Scientist: The target is an antibiotic biosynthesis monooxygenase from Bacteroidota, or possibly one domain of it: MIVRIVTMEFKRENIEAFKKVFEEKKERIRSFSGCQYLELLQGTDARNNIFTTYSHWQSEEDLNNYRYSDLFKETWTETKALFSKKAVATSFTKLHTLG

The starting antibody Fv is: VH: EVKLQESGPSLVKPSQTLSLTCSVTGDSVTNVEWSWIRQFPGNRLEYMGFVDEEIPPIYNPSLKSRISITRDTSKNQYYLDLNSVTTEDTAVYYCANDDLEYWGQGTTVTVSS VL: DIELTQSPATLSVTPGNSVSISCRASQSLLFSSGFYSLFWYQQKSHESPRLLIKYASQLASGIPSRFSGSGSGTDFTLSINSVETEDLAVYFCQQEKSLPGTFGGGTKLEIK

The predicted pose of the binder on its target:
Amino acid sequence: MIVRIVTMEFKRENIEAFKKVFEEKKERIRSFSGCQYLELLQGTDARNNIFTTYSHWQSEEDLNNYRYSDLFKETWTETKALFSKKAVATSFTKLHTLG
Amino acid sequence: EVKLQESGPSLVKPSQTLSLTCSVTGDSVTNVEWSWIRQFPGNRLEYMGFVDEEIPPIYNPSLKSRISITRDTSKNQYYLDLNSVTTEDTAVYYCANDDLEYWGQGTTVTVSS
Amino acid sequence: DIELTQSPATLSVTPGNSVSISCRASQSLLFSSGFYSLFWYQQKSHESPRLLIKYASQLASGIPSRFSGSGSGTDFTLSINSVETEDLAVYFCQQEKSLPGTFGGGTKLEIK
Repeated sequence: MIVRIVTMEFKRENIEAFKKVFEEKKERIRSFSGCQYLELLQGTDARNNIFTTYSHWQSEEDLNNYRYSDLFKETWTETKALFSKKAVATSFTKLHTLG
Repeated sequence: EVKLQESGPSLVKPSQTLSLTCSVTGDSVTNVEWSWIRQFPGNRLEYMGFVDEEIPPIYNPSLKSRISITRDTSKNQYYLDLNSVTTEDTAVYYCANDDLEYWGQGTTVTVSS
Repeated sequence: DIELTQSPATLSVTPGNSVSISCRASQSLLFSSGFYSLFWYQQKSHESPRLLIKYASQLASGIPSRFSGSGSGTDFTLSINSVETEDLAVYFCQQEKSLPGTFGGGTKLEIK
């Protein structure tokens, strides 16, 4: 299980454009082989131009298969056009889960 | 300010490997998309490929079996290797950043016996 | 693979007049965001290309306001209002909807 976290900061005029990108792509991303969970988070209050995707992948290989896909290439290319700052992406292994 | 500078041989023999270096200042090669573009005699531009932190290198299909683009973060450089060159590979070679906003000066490479 | 066709191949203009350069794509350049993946570049003799217009209509940093871009779908236009002698160059369109991107064949602007 790999947890992938991508944090993005958008120009404020591009917030709605980004939401459209996610709406158009979210079902295809969630259905991608090896994707086990997907959620989009928005920052609260003054940070509402900051968004984070939180996803679970069965393996590093499955995550890389997604990252090599046309789906990811298209999504990333148009999403990065909307940023105000370079995105930060990190992968984690899950150590503990508490309910 | 981002600055890019190409370096490498100006003359390469057919069947050899063309190896070029792009030296980057003012930004890190891990931060954005870094590209190689070439311009043939007659002005035609061809996007050869790029490297990105988040996706694997993407290559022009016409070059896929011959091209490799790699990075060295410790030197803040990225590289083009083009195998098995022919006279058809004679061009000016440019490195450029994400969205092709900043370009190097270009380096002329002639493939000739 | 998306082909870009520029027209005309060559333009000749008197300084102070206005010109338009066309770029037609073989497929729509529309992203899900509503932006168009179409870029315009200027290349003067013995120089590297210089970015003029991003995403069909956004003026790049440091570019004079006499340059503008318009269009949608598959049809795009670069406009230069009140052409100056320094605008002598070849102009290229480029797309990144289908990666790696492709360039148009170029339009040479000559100054009378």

Where do they meet?

Colleague: Mostly along the target's helices. The heavy chain reaches Tyr68, Phe72, Lys73, Trp76 and Lys80, while the light chain covers Val21, Glu24, Glu78, Ala81 and Leu82. Antibody residues carry H: or L: and are numbered sequentially along each chain; target residues have no prefix. All structures and binding outcomes here are computed predictions, not measurements.

Scientist: H:Asp52 forms a salt bridge with Lys80. What does H:Asp52Met do?

Colleague: It is predicted to be tolerated. Methionine rests against Trp76, perhaps offsetting the lost charge pair, although the H:Glu54 bridge to Arg4 also goes. Only improvements are kept, so the start remains the current lead.

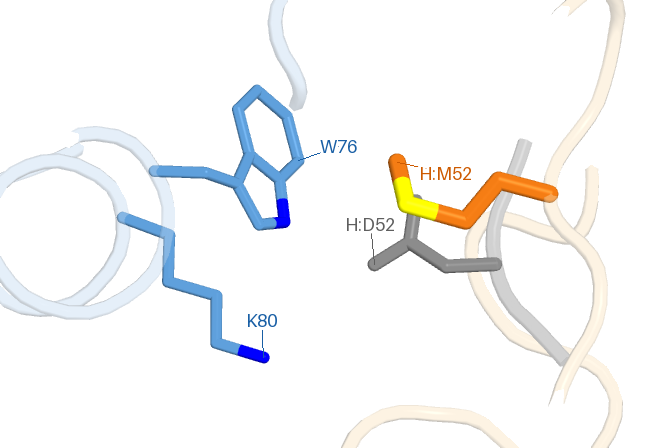
H:Asp52Met beside Trp76 and Lys80, with the old side chain gray, the new one orange and target residues blue. Here and below, any dashes link polar atoms that lie close in one sampled model; a bond that most other predictions lack is treated as absent in the text.

Scientist: And H:Thr30Glu, where threonine has no stable target contact?

Colleague: Tolerated, with no clear predicted change. Glutamate only grazes Ser84, Lys85 and Lys86, probably too loosely for its charge to help.

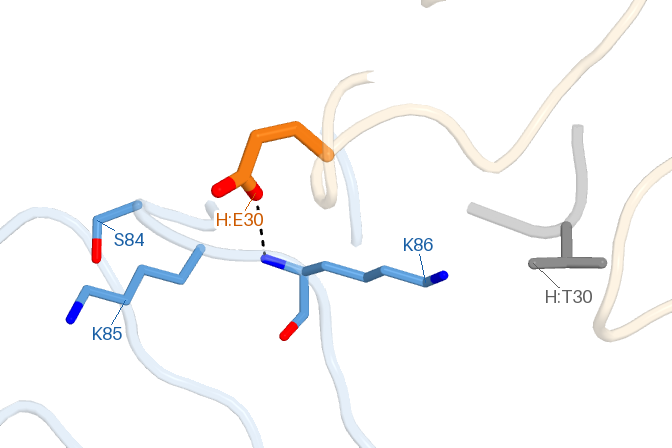
H:Thr30Glu near Ser84, Lys85 and Lys86, with the old binder superimposed on the new pose.

Scientist: What about H:Asp52Arg with L:Glu96Asn? The aspartate pairs with Lys80, and the glutamate skims Thr77.

Colleague: That design is predicted to be damaging, and its placement on the target is uncertain. Arginine might repel Lys80, but neither replacement can be singled out.

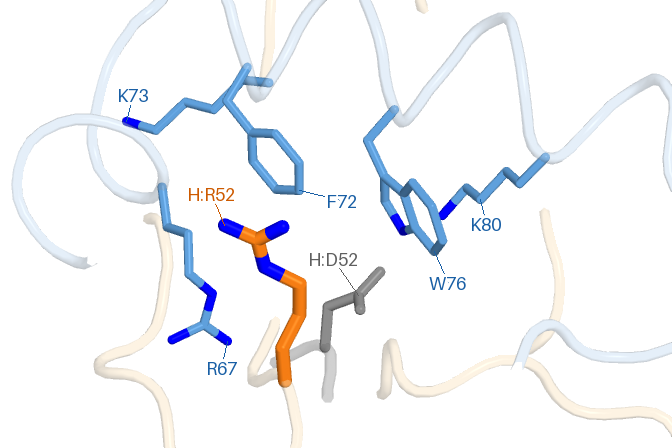
H:Asp52Arg superimposed on the earlier pose, near Trp76 and Lys80.

Scientist: H:Asn31 brushes Lys86, and H:Ile55 lies against Phe72. How do H:Asn31Asp and H:Ile55Val fare together?

Colleague: They are predicted to be tolerated. Aspartate still hardly reaches Lys86, while valine meets Phe72 and Trp76, apparently preserving the hydrophobic fit.

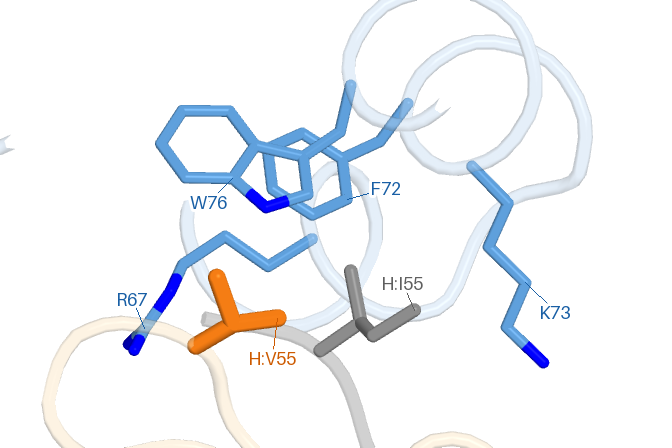
H:Ile55Val among Arg67, Phe72, Lys73 and Trp76.

Scientist: H:Glu33 also has a salt bridge to Lys80. What happens with H:Glu33Asp?

Colleague: This is predicted to be advantageous and becomes the current lead. The bridge persists, and the shorter acid may hold it with less flexibility to lose. Elsewhere, L:Phe35 gains contact with Ala17 and L:Tyr55 leaves Ala81.

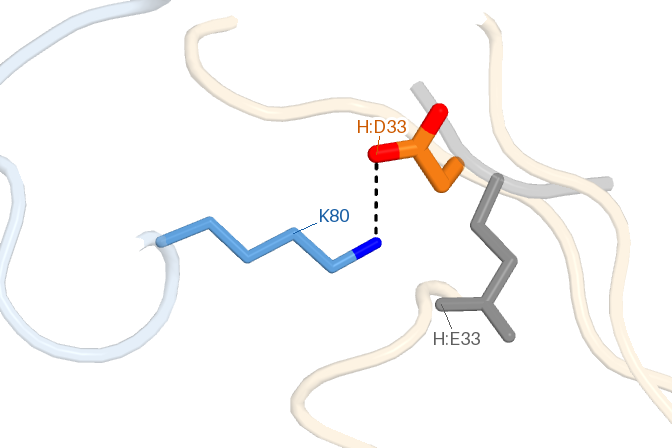
H:Glu33Asp beside Lys80.

Scientist: In that lead, H:Asp98 pairs with Lys80 too. What about H:Asp98Tyr?

Colleague: The replacement comes out as tolerated. Tyrosine hydrogen-bonds to the Lys80 backbone and leans on Lys80 and Ala81, plausibly an even trade for the salt bridge.

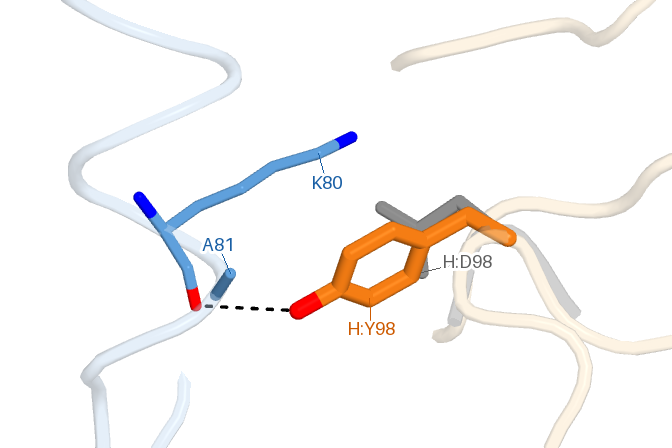
H:Asp98Tyr with Lys80 and Ala81.

Scientist: H:Glu53 bridges to Lys86, and H:Ile58 rests on Lys73. What of H:Glu53Asp plus H:Ile58Glu?

Colleague: Together they are predicted to be damaging, though the Lys86 bridge survives and H:Glu58 adds one to Lys73. H:Arg71 now sits near the similarly charged Lys86, and L:Leu99 loses Thr77. Those shifts may outweigh the new pairing.

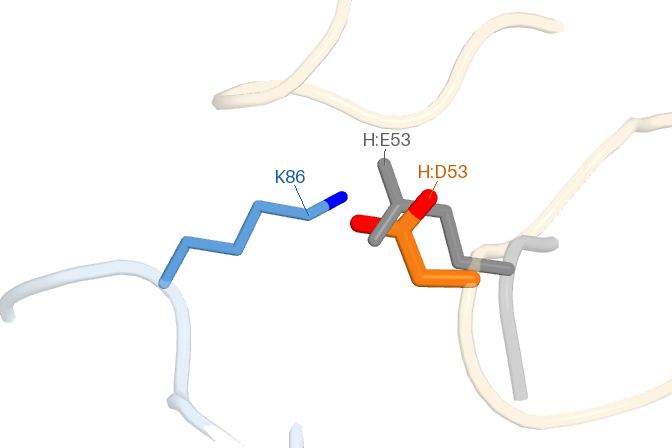
H:Glu53Asp beside Lys86.

Scientist: And H:Ile55Leu, where isoleucine now touches Phe72 and Lys73?

Colleague: Leucine is predicted to be tolerated, without a gain. It keeps those neighbors and adds Trp76, suggesting that this patch accepts various aliphatic shapes.

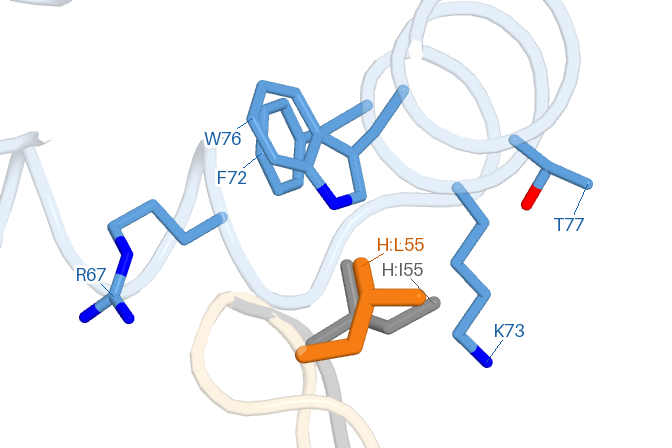
H:Ile55Leu near Phe72, Lys73 and Trp76.

Scientist: H:Pro56 sits against Tyr68. How does H:Pro56Trp do?

Colleague: The predicted effect is damaging. Tryptophan still meets Tyr68, so the contacts don't explain it. Proline's rigidity may support the loop.

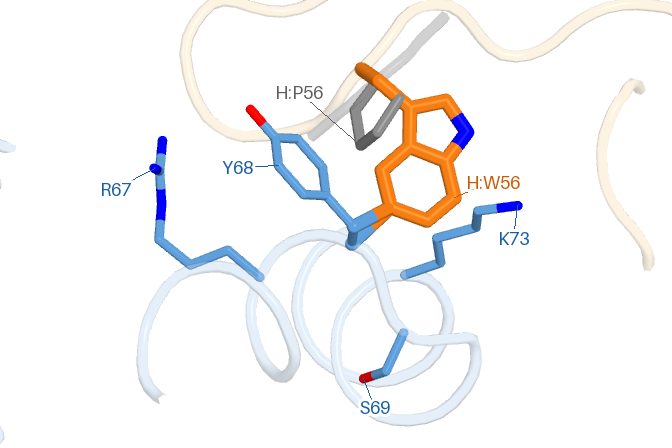
H:Pro56Trp with Arg67, Tyr68, Ser69 and Lys73.

Scientist: What about L:Ser33Gly, at a serine touching Ala17?

Colleague: It is predicted to be damaging. Glycine only skims Ala17, Lys20, Val21 and Glu78. Removing the side chain probably loosens the fit, even though L:Tyr55 regains Ala81.

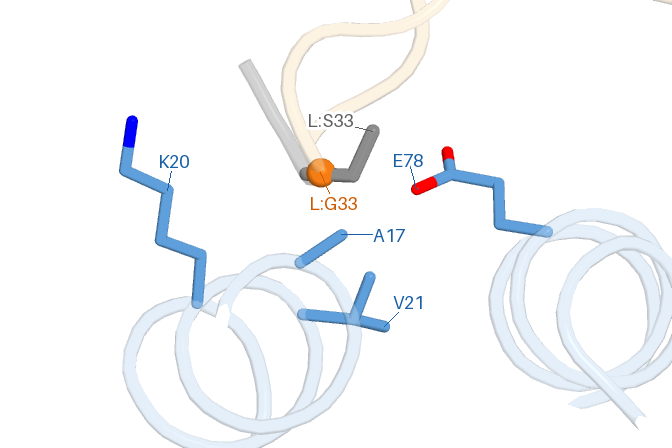
L:Ser33Gly near Ala17, Lys20, Val21 and Glu78.

Scientist: H:Asp99 has no consistent partner on the target. What does H:Asp99Gln bring?

Colleague: An advantageous change, by prediction, so it joins H:Glu33Asp in the current lead. Glutamine reaches Ala81, and L:Ser33 gains a hydrogen bond to Glu78. A longer, neutral side chain likely suits the nonpolar alanine better.

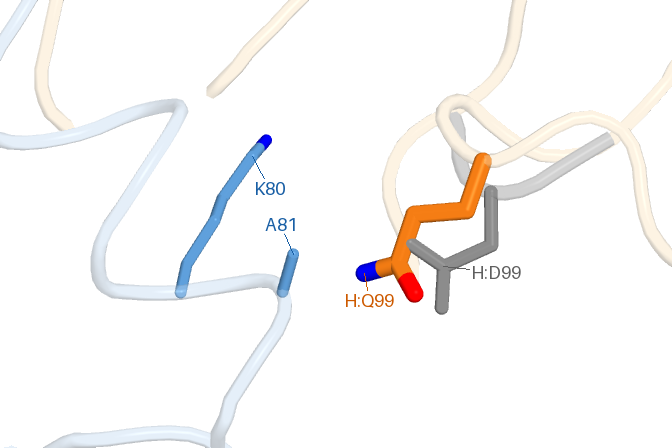
H:Asp99Gln beside Lys80 and Ala81.

Scientist: H:Asp33 now bridges to Lys80 and Lys86. What happens with H:Asp33Lys?

Colleague: That is predicted to be severely damaging. Its bridges vanish and lysine scarcely meets Lys80, consistent with repulsion between positive charges. H:Glu53 picks up Lys80, but H:Gln99 loses Ala81 and L:Ser33 loses its hydrogen bonds to Glu78.

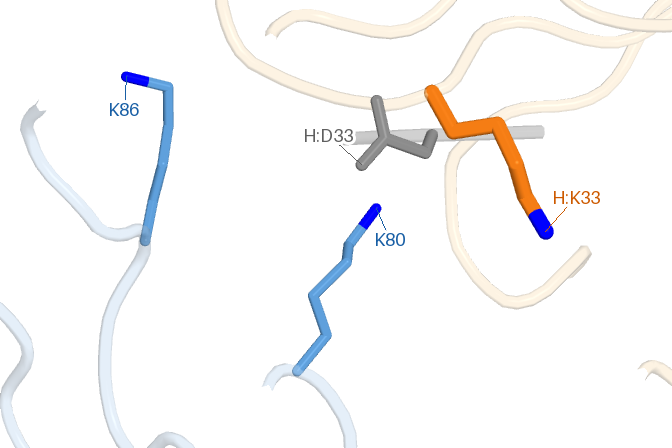
H:Asp33Lys with Lys80 and Lys86.

Scientist: L:Phe31 lies against Glu78. How about L:Phe31Asp?

Colleague: Aspartate is predicted to be damaging there. It still touches Glu78, and the neighboring negative charges probably repel. The H:Asp33 bridge to Lys86 and the H:Gln99 contact with Ala81 also disappear.

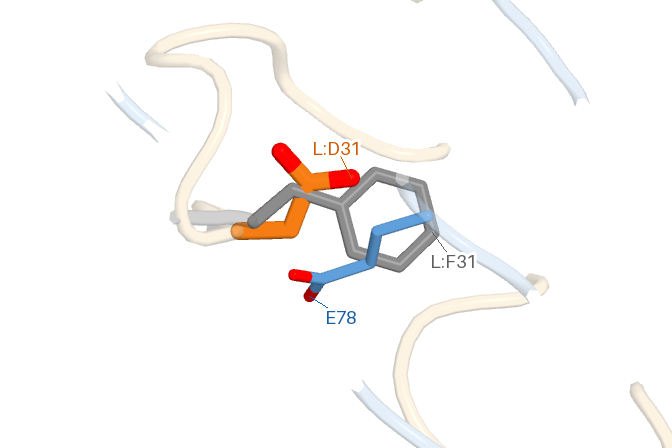
L:Phe31Asp beside Glu78.

Scientist: And L:Phe31Gly with L:Phe35Tyr? The first phenylalanine touches Glu78, the second Ala17 and Leu82.

Colleague: The pair is predicted to be advantageous, and both enter the current lead. Glycine largely withdraws from Glu78, while tyrosine retains the ring contacts and hydrogen-bonds to Asn14. Hydrogen bonds also form between L:Ser32 and Glu24, and between the H:Val29 and Lys86 backbones. These may outweigh the lost bridges from H:Asp33 to Lys86 and H:Asp98 to Lys80, but neither replacement can take the credit alone.

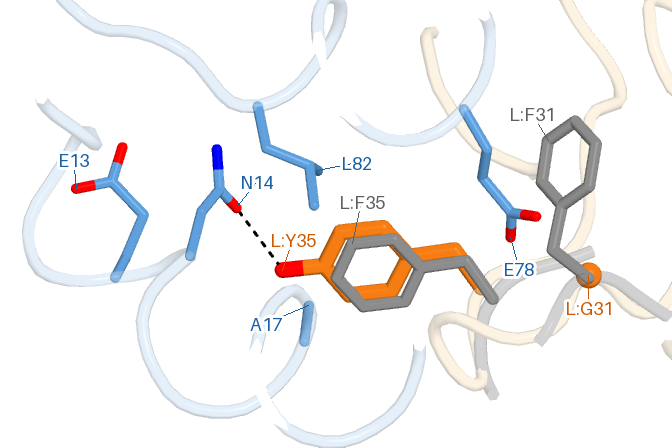
L:Phe31Gly and L:Phe35Tyr with Asn14, Ala17, Glu78 and Leu82.

Scientist: H:Asp52 now hydrogen-bonds to Trp76 and pairs with Lys80, while H:Ile55 touches Phe72, Lys73 and Trp76. What about H:Asp52Leu with H:Ile55Phe?

Colleague: This design is predicted to be strongly damaging. Leucine touches Lys80 without balancing its charge, and phenylalanine meets Arg67, Phe72 and Trp76. H:Asp33 loses Lys80, although H:Asp98 regains it. Since H:Asp52Met is tolerated in the starting design, losing that acid may not be the whole cause; leucine's branching or phenylalanine's bulk could disturb the site.

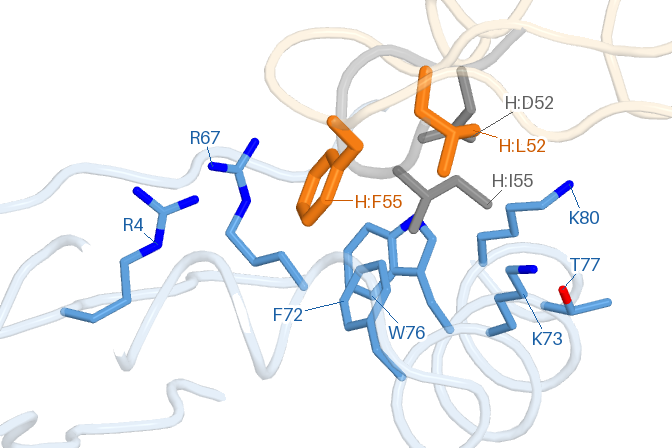
H:Asp52Leu and H:Ile55Phe near Arg67, Phe72, Trp76 and Lys80.

Scientist: What does H:Asp33Leu do, given that the aspartate both rests on Lys80 and pairs with its charge?

Colleague: It is predicted to be damaging. Leucine hardly reaches Lys80 and cannot form a salt bridge, which suggests that similar size is no substitute for negative charge.

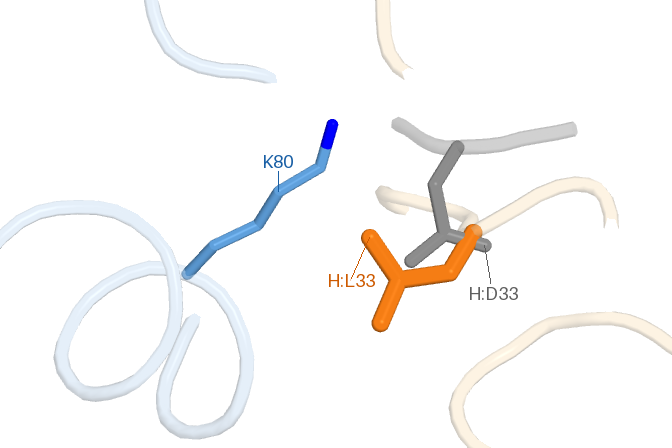
H:Asp33Leu beside Lys80.

Scientist: L:Ser32 touches Val21, hydrogen-bonds to Glu24 and bonds to Glu78 through a backbone contact. How does L:Ser32Gly fare?

Colleague: The predictions class it as damaging. Only the backbone hydrogen bond with Glu78 remains, so serine's contacts with Val21 and Glu24 probably matter.

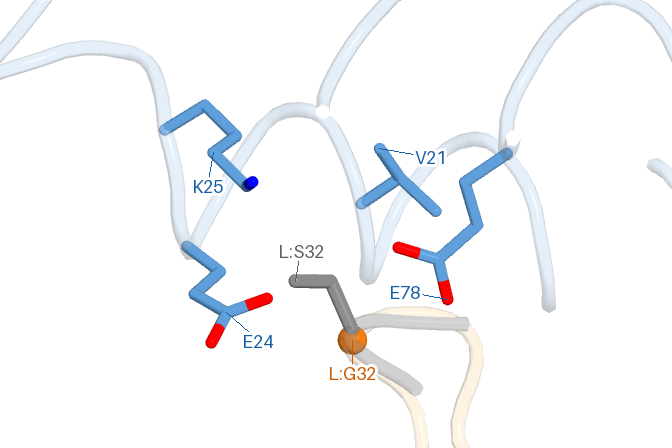
L:Ser32Gly among Val21, Glu24, Lys25 and Glu78.

Scientist: Which design is best overall?

Colleague: The one combining H:Glu33Asp, H:Asp99Gln, L:Phe31Gly and L:Phe35Tyr, which is predicted to bind far better than the start: VH: EVKLQESGPSLVKPSQTLSLTCSVTGDSVTNVDWSWIRQFPGNRLEYMGFVDEEIPPIYNPSLKSRISITRDTSKNQYYLDLNSVTTEDTAVYYCANDQLEYWGQGTTVTVSS VL: DIELTQSPATLSVTPGNSVSISCRASQSLLGSSGYYSLFWYQQKSHESPRLLIKYASQLASGIPSRFSGSGSGTDFTLSINSVETEDLAVYFCQQEKSLPGTFGGGTKLEIK

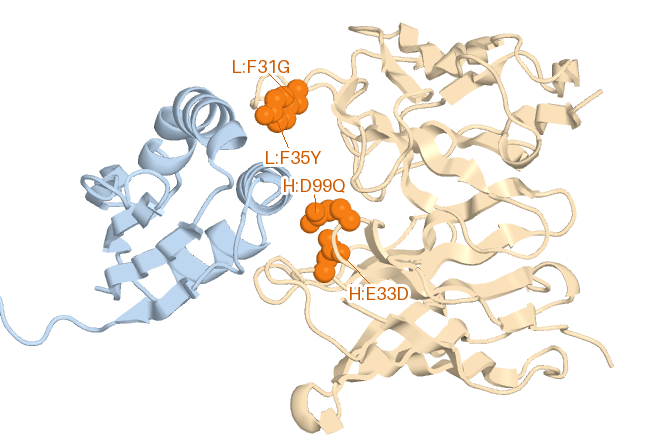
The final complex, with the target pale blue, the binder pale orange and side chains that differ from the start as orange spheres.

Scientist: So what does this target want from a binder?

Colleague: The predictions favor acids facing its positive residues, above all a short one at H:Asp33 for Lys80. H:Asp52 shares that lysine, H:Glu53 pairs with Lys86, and H:Glu54 with Arg4. Beside them, the preference is for an aliphatic side chain like H:Ile55 against Phe72 and Trp76, H:Pro56 against Tyr68, and neutral H:Gln99 over Ala81.

On the light chain, they favor the small hydroxyl side chains of L:Ser32 and L:Ser33 near Glu24 and Glu78, and L:Gly31 together with L:Tyr35, which covers Ala17 and Leu82 while bonding to Asn14.

They disfavor like charges next to Lys80 or Glu78, leucine in place of H:Asp33, tryptophan in place of H:Pro56, glycine at either serine, and H:Leu52 combined with H:Phe55. An added contact, even a salt bridge, needs weighing against what the rest of the modeled interface loses.